How does an antibody grip a surface where oily side chains sit right beside charged ones? That is the problem posed by this site on the large ribosomal subunit protein bL21 from Candidatus Levybacteria. Its strands and loops mix leucine and isoleucine with acids and lysines, and any polar group that a binder buries needs a partner to replace the water it loses.

Target: MEYAVVKLGGRQYKVSMGSIIEIDRISIKKDEEVILDDVLLWVSDGQVKIGKPILPNIKIKAKVIDHIKGDKIKVAKFKSKVRYRRAMGFRPLFTKLEIKKIEISPSDVKSIKSKKPLAKTK

Starting antibody Fv: VH: QVQLVESGPGLVQPSQSLSITCTVSGFSGTDYEDHWVRQSPGKGLEWLGVIWKDGITAYNAAFISRLSITKDNSKSQVFFKMNSLQPNDTAVYYCDRRDRFNPGEDYWGQGTLVTVSA VL: DVLMTQSPLSLPVSLGDQASISCRSSQTLLNLYGNIKLEWYLQKPGQSPKLLIYKVSNRAYGVPDRFSGSGSGTDFTLKISRVEAEDLGVYYCFQDLLNPYTFGGGTKLEIK

Predicted starting complex, target first:
């Protein structure tokens, strides 16, 4: 069992090979491939790798399979309840991505353990 | 102001190991990647591998069996080691630091020529 | 591996000419946020490579505006609007998205 957690637009998504996720609309055409590179966590068969905050050696290949509009949502109203609700109708825009592959660049585990890695970021 | 300096052996006998030290000074960024690249007449520029600030590495698969990149943050040094050199490993070897948050800031050392005798 | 194919291999010019250099990648270089991880470098004789352009079209610090990059999909172009003597050398495209990161074979810009 292999999965990763990616950060996309302020949200986190748990993904595996073959997952379909819905993210905020992006301007990439249907059927094009894209790379997800903000990987926070990777888990496979008892191995866990945690980013600090990102695992830069892990890339996820995905394919844009559709662009959709979500369900209409009501916007909070303060002025006119009936007219404002109709004027403020909104359908969020999403893109469906199919996860094609989780790739881990080859690494030397020994190089991770040079004396004391610095774990802070400013 | 940022300066990278490669220090290596110059001449290496076949089957021996190559060790190069990249010393970094003047860098003020908060996150970075240190890449190793070589240049030879026959193969041009070849990316060999990278070490990130947190010590994670990634290697070109063609070199992973004989390549190790490590570092010592207290000395601002990155270490490149490659085993089992052959004459076709003759090249100029570069270290290259990239600022992760300022992608237009990319700093290269002067390179060090490594010659593997025939 | 992502193959980066440059053309031409040699580009003779007169000073003041426009120059155009092509690079083609064998795979997409596009990440999720619409960034295309394609860079251009200039290597002058006796020097290390120096970054000119990142993310297809962004000039690195200190690079004159006579350098411009463009492209989409897998086809990319570097243009120099008016070649100066300091622009002579070898230009490389480079992708830093997919391991192994790869350079193009180079385009030598030289005086006719």
């Amino acid at each position: 069992m292999e999965y990763a957690v990616v950060k996309l637009g302020g949200r986190q998504y748990k993904v595996s090979m073959g997952s379909i996720i819905e993210i905020d609309r992006i301007s990439i055409k249907k059927d094009e491939e894209v790379i997800l590179d903000d990987v926070l966590l990777w888990v496979s068969d008892g191995q866990v790798k945690i980013g600090k905050p990102i695992l830069p050696n892990i890339k996820i290949k995905a394919k844009v399979i559709d662009h959709i509009k979500g369900d209409k949502i009501k916007v909070a109203k303060f002025k006119s309840k009936v007219r404002y609700r109709r004027a403020m109708g909104f359908r969020p825009l999403f893109t469906k991505l199919e996860i094609k592959k989780i790739e881990i660049s080859p690494s030397d585990v020994k190089s991770i353990k040079s004396k004391k890695p610095l774990a802070k970021t400013k | 102001q940022v300066q990278l300096v490669e220090s290596g052996p110059g001449l290496v006998q076949p089957s021996q190991s190559l060790s190069i030290t990249c010393t970094v000074s003047g860098f003020s960024g908060t996150d970075y990647e240190d890449h190793w690249v070589r240049q030879s007449p026959g193969k041009g520029l070849e990316w060999l591998g990278v070490i990130w600030k947190d010590g994670i590495t990634a290697y070109n698969a063609a070199f992973i069996s004989r390549l190790s990149i490590t570092k010592d943050n207290s000395k601002s040094q990155v270490f490149f080691k490659m085993n089992s050199l052959q004459p076709n490993d003759t090249a100029v070897y570069y270290c290259d630091r990239r600022d992760r948050f300022n992608p237009g800031e990319d700093y290269w050392g002067q390179g060090t020529l490594v010659t593997v005798s025939a | 591996d992502v193959l980066m194919t440059q053309s031409p291999l040699s580009l003779p010019v007169s000073l003041g000419d426009q120059a155009s250099i092509s690079c083609r990648s064998s795979q997409t270089l596009l990440n999720l946020y619409g960034n295309i991880k394609l860079e251009w470098y200039l290597q002058k004789p006796g020097q290390s490579p120096k970054l000119l352009i990142y993310k297809v079209s962004n000039r690195a610090y200190g690079v004159p505006d006579r350098f411009s990059g463009s492209g989409s999909g897998t086809d990319f172009t570097l243009k120099i609007s008016r070649v100066e003597a300091e622009d002579l050398g070898v230009y490389y495209c480079f992708q830093d998205l997919l391991n192994p990161y790869t350079f193009g074979g180079g385009t030598k810009l030289e005086i006719k």

All structures and outcomes here are computed, and none has been checked by experiment. Numbering runs sequentially along each chain, not by an antibody scheme. Antibody residues are labelled heavy or light, and the rest belong to the target. At each step, a script makes mutations in the template, the best design so far.

Q: What does light Y33->W/N99->E do?

A: Light Y33 hydrogen-bonds to the target's K7 backbone, and light N99 to S105. The pair is computed to be unfavorable and is dropped. No reliable binding pose emerges, so the bulkier ring and the new charge both remain suspects.

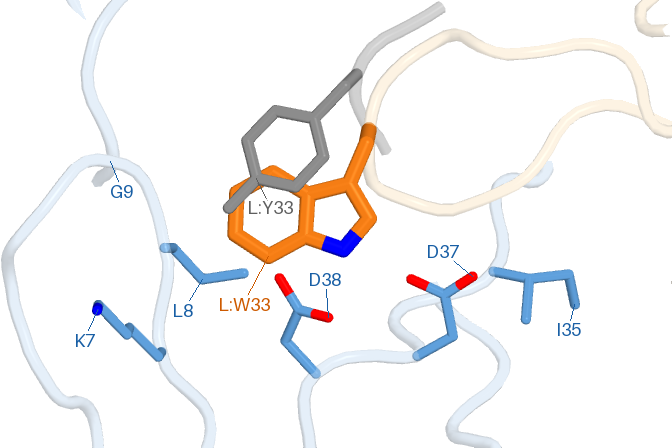
Light Y33->W laid onto the template's pose near target K7, L8 and D38, with the old side chain gray, the new one orange and target residues blue. These views use one predicted model apiece and draw its polar contacts as dashes; a bond that most other predictions lack is treated as absent in the text.

Q: How about light N31->D/N99->Q?

A: Light N31 only grazes target I28, V34, I35 and D37, while light N99 bonds to S105. The prediction is about level, so the template stays. Light Q99 keeps that bond and adds one to the P56 backbone, but light D31 sits near the like-charged D37, which may cancel any gain.

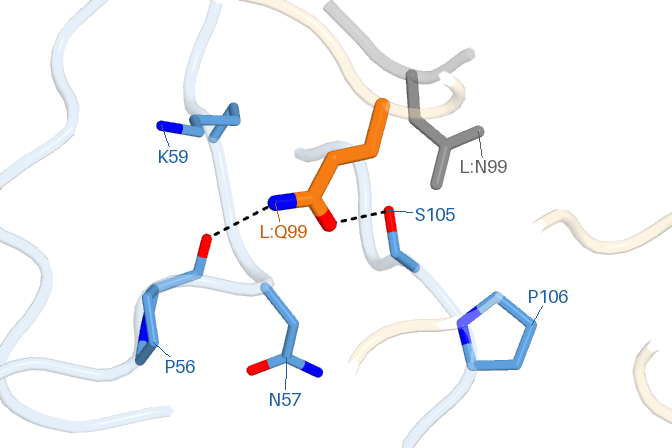
Light N99->Q with target P56, N57 and S105.

Q: What comes of heavy I56->T with light L98->I?

A: Heavy I56 rests on target P56 and N57, and light L98 on K61. This variant comes out behind in the prediction. Its placement is uncertain, though threonine plausibly offers the proline too little nonpolar surface.

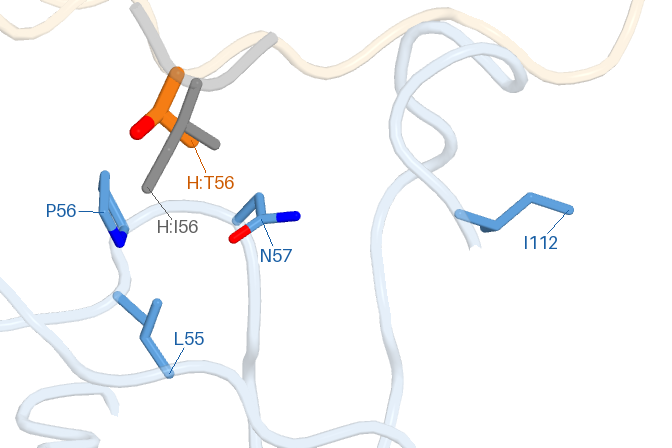
Heavy I56->T with target L55, P56 and N57.

Q: And heavy T30->Y with light L32->K?

A: Heavy T30 has no steady contact, whereas light L32 nestles against target L8, I23 and L36 and pairs its backbone with I35. The computed effect is unfavorable, with no dependable pose. Pushing a charge among those oily side chains is a likely cost, although the tyrosine may contribute.

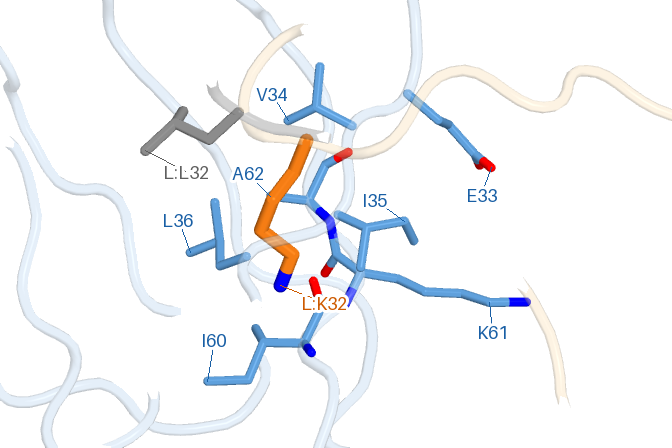
Light L32->K laid onto the template's pose near target V34, I35 and L36.

Q: What happens with heavy W52->D/G55->F?

A: Heavy W52 lies against target P56 and N57, and heavy G55 makes no lasting contact. The template comes out ahead in the prediction. The variant cannot be placed with confidence; losing a broad ring against proline could hurt, as could losing glycine's flexibility.

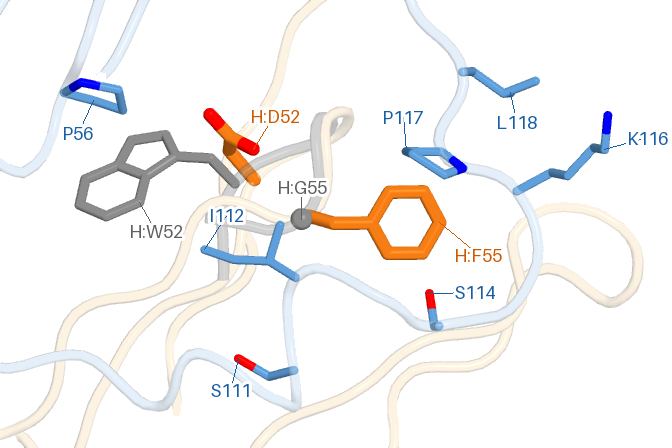
Heavy W52->D/G55->F laid onto the template's pose near target P56, I112 and P117.

Q: Where does light L30->S/L32->N lead?

A: Light L30 touches target I28 and V34, and light L32 touches L8, I23 and L36. The computed result is roughly a tie, and the template stands. Both positions keep their backbone bonds to I35. Contact with V34 and I23 goes, but light N32 bonds to the D37 backbone, perhaps compensating. Backbone pairing may explain why this loop tolerates small polar residues.

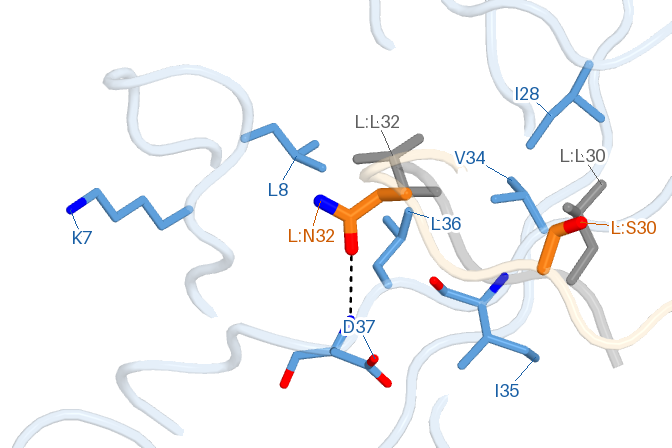
Light L30->S/L32->N with target L8, I28, I35 and D37.

Q: What follows from light T28->K/L97->I?

A: Light T28 leans on target E33, and light L97 on I35. The pair is computed to be favorable and becomes the template. Light K28 forms a salt bridge with E32, while light I97 still meets I35. The charge pair is the visible change, but isoleucine's shape could matter too.

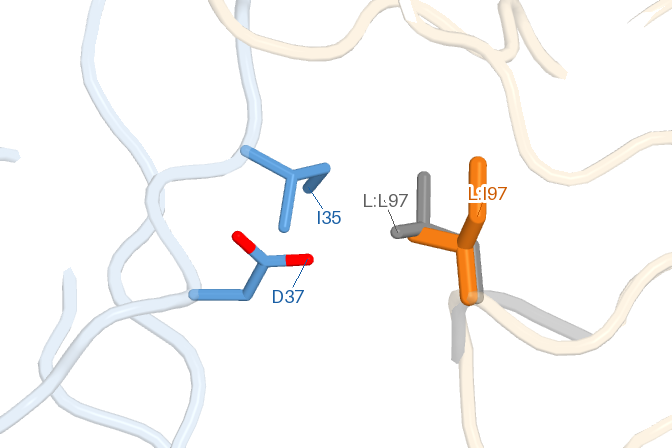
Light L97->I with target I35 and D37.

Q: How does heavy F101->K with light L32->I fare?

A: Heavy F101 has no stable contact, and light L32 now sits against target L8, I26 and L36. The variant comes out ahead in the prediction, and both mutations carry forward. Light I32 adds V34 and the target's L97 to those neighbors, suggesting a snugger fit, and light Y33 gains a hydrogen bond to D38. Heavy K101 stays off the interface, so its share is unknown.

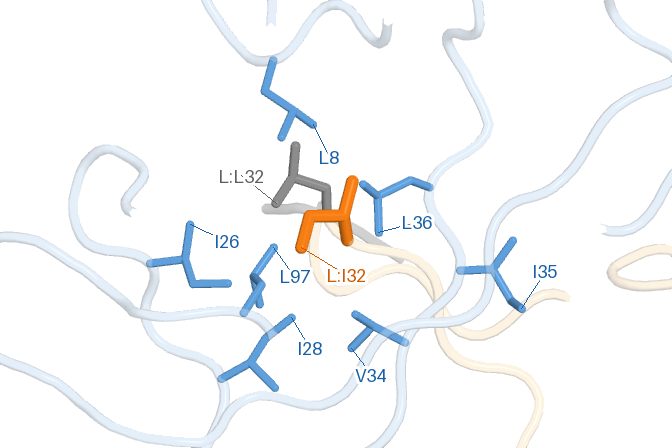
Light L32->I with target L8, I26, V34, L36 and L97.

Q: What about reverting with light K28->T/I97->L?

A: Light K28 holds the salt bridge to target E32, and light I97 touches I35. The reversal is computed to be strongly unfavorable and is discarded. Light T28 returns to E33 without a bridge, and light L97 still contacts I35. At least one of the two replaced residues appears to matter.

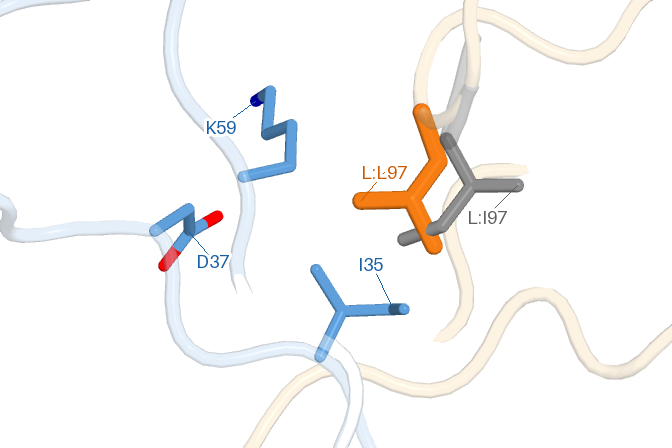
Light I97->L with target I35, D37 and K59.

Q: What is the effect of heavy D106->N with light N99->G?

A: Heavy D106 has no steady target partner, and light N99 bonds to S105. The prediction puts this pair ahead, making it the new template. Light G99 hardly reaches S105 and heavy N106 remains out of contact, but light N31 bonds to D37 and light L98 meets E103. Glycine may let the loop settle, or removing a negative charge may suit this acid-rich site.

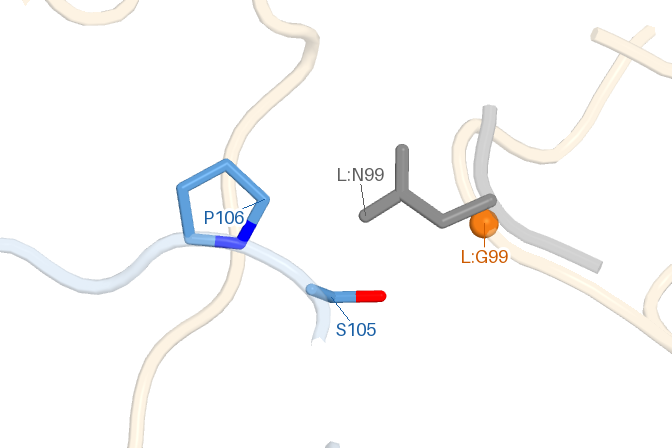
Light N99->G with target S105 and P106.

Q: How does heavy I56->V with light Y33->L compare?

A: Heavy I56 covers target L55, P56 and N57, while light Y33 rests on D38 and hydrogen-bonds to it. These mutations come out behind in the prediction and are not kept. The shorter heavy V56 loses L55, and light L33 has no steady contact. Either loss could be responsible.

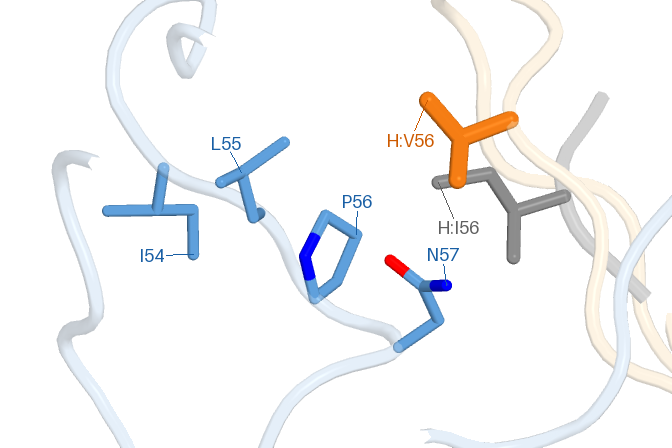
Heavy I56->V with target L55, P56 and N57.

Q: What does heavy Y59->E with light I97->D bring?

A: Heavy Y59 pairs its backbone with target P106 and lies over S107 and D108; light I97 touches I35. The variant falls far behind in the prediction, with no trustworthy pose. One acid would probably face D108 and the other an oily side chain, both poor matches.

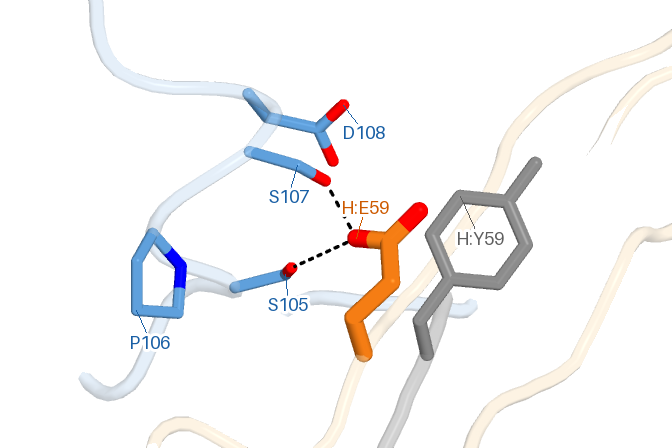
Heavy Y59->E with target P106, S107 and D108.

Q: And heavy A58->N with light I32->L?

A: Heavy A58 just brushes target N57, S105 and P106, while light I32 fills the hydrophobic patch around L8 and L36. The change is computed to be highly unfavorable, and no clear pose results. Leucine held a pose in earlier templates, so crowding by the asparagine may add to any loss of fit.

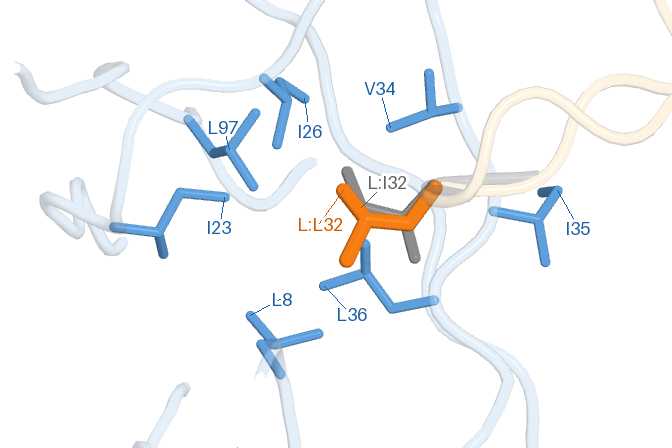
Light I32->L with target L8, I26, V34 and L36.

Q: What results from light Y33->F/I97->L?

A: Light Y33 bonds to target D38, and light I97 sits on I35. In the prediction, this pair lands well behind the template. Light F33 still touches D38 but lacks the bonding hydroxyl. Light L97 keeps I35, while light L98 loses E103. Both large drops involving light I97->L cast suspicion on it, though the contacts do not show why.

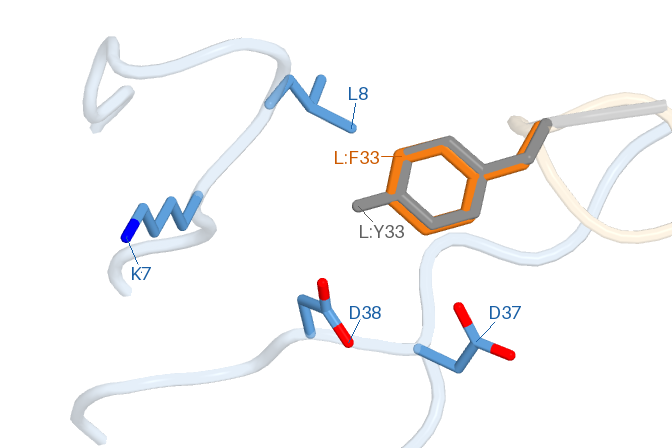
Light Y33->F with target K7, D37 and D38.

Q: How does light K28->T/L98->G turn out?

A: Light K28 bridges to target E32, and light L98 touches I35, K59 and E103. The computed effect is about neutral, so the template is retained. Light T28 bonds to the E33 backbone and touches I35, while light G98 loses steady contact. The salt bridge thus looks replaceable, which points to light I97->L as the likelier cost in their joint reversal.

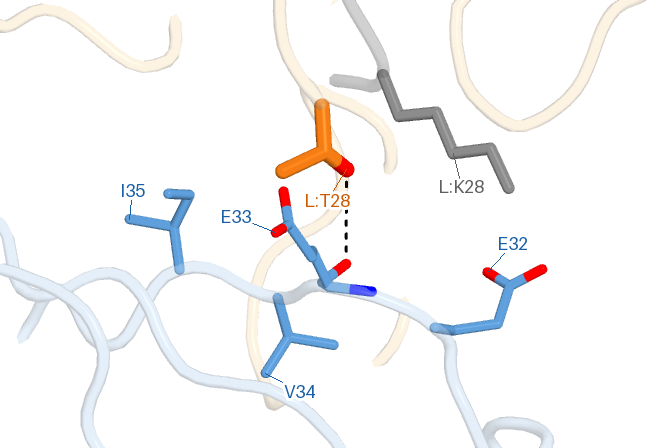
Light K28->T with target E32, E33 and I35.

The best design carries heavy F101->K/D106->N and light T28->K/L32->I/L97->I/N99->G. It comes out far ahead of the start in the prediction, with a confidently modelled interface.

Final design: VH: QVQLVESGPGLVQPSQSLSITCTVSGFSGTDYEDHWVRQSPGKGLEWLGVIWKDGITAYNAAFISRLSITKDNSKSQVFFKMNSLQPNDTAVYYCDRRDRKNPGENYWGQGTLVTVSA VL: DVLMTQSPLSLPVSLGDQASISCRSSQKLLNIYGNIKLEWYLQKPGQSPKLLIYKVSNRAYGVPDRFSGSGSGTDFTLKISRVEAEDLGVYYCFQDILGPYTFGGGTKLEIK

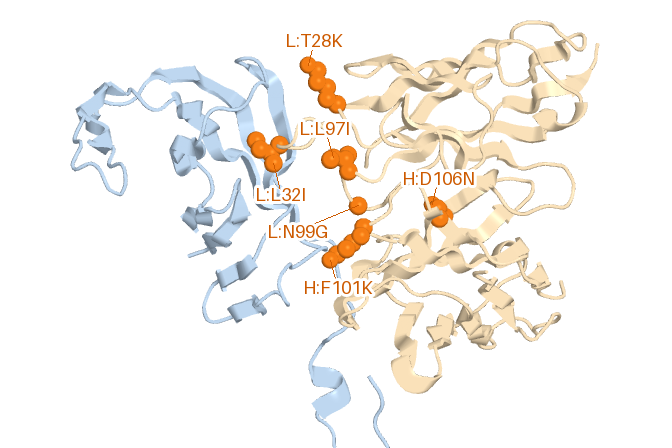
The final complex, with the target pale blue, the antibody pale orange and side chains that differ from the start as orange spheres.

So what does this target want? The predictions favor backbone pairing of light 30 and 32 with target I35, with isoleucine at light 32 in the hydrophobic patch and at light 97 against I35. They favor tyrosine at light 33 and asparagine at light 31, bonding to D38 and D37. Light 28 can take lysine or threonine, light 98 seems forgiving, and glycine suits light 99.

On the other chain, the favored design keeps the large side chains of heavy W52 and I56 over target P56, and heavy Y59 along P106 to D108. Since mutations always came in pairs, each preference is an inference. The predictions argue against putting charges on oily patches or acids beside acids, trimming heavy 52 or 56, and assuming that leucine can stand in for isoleucine.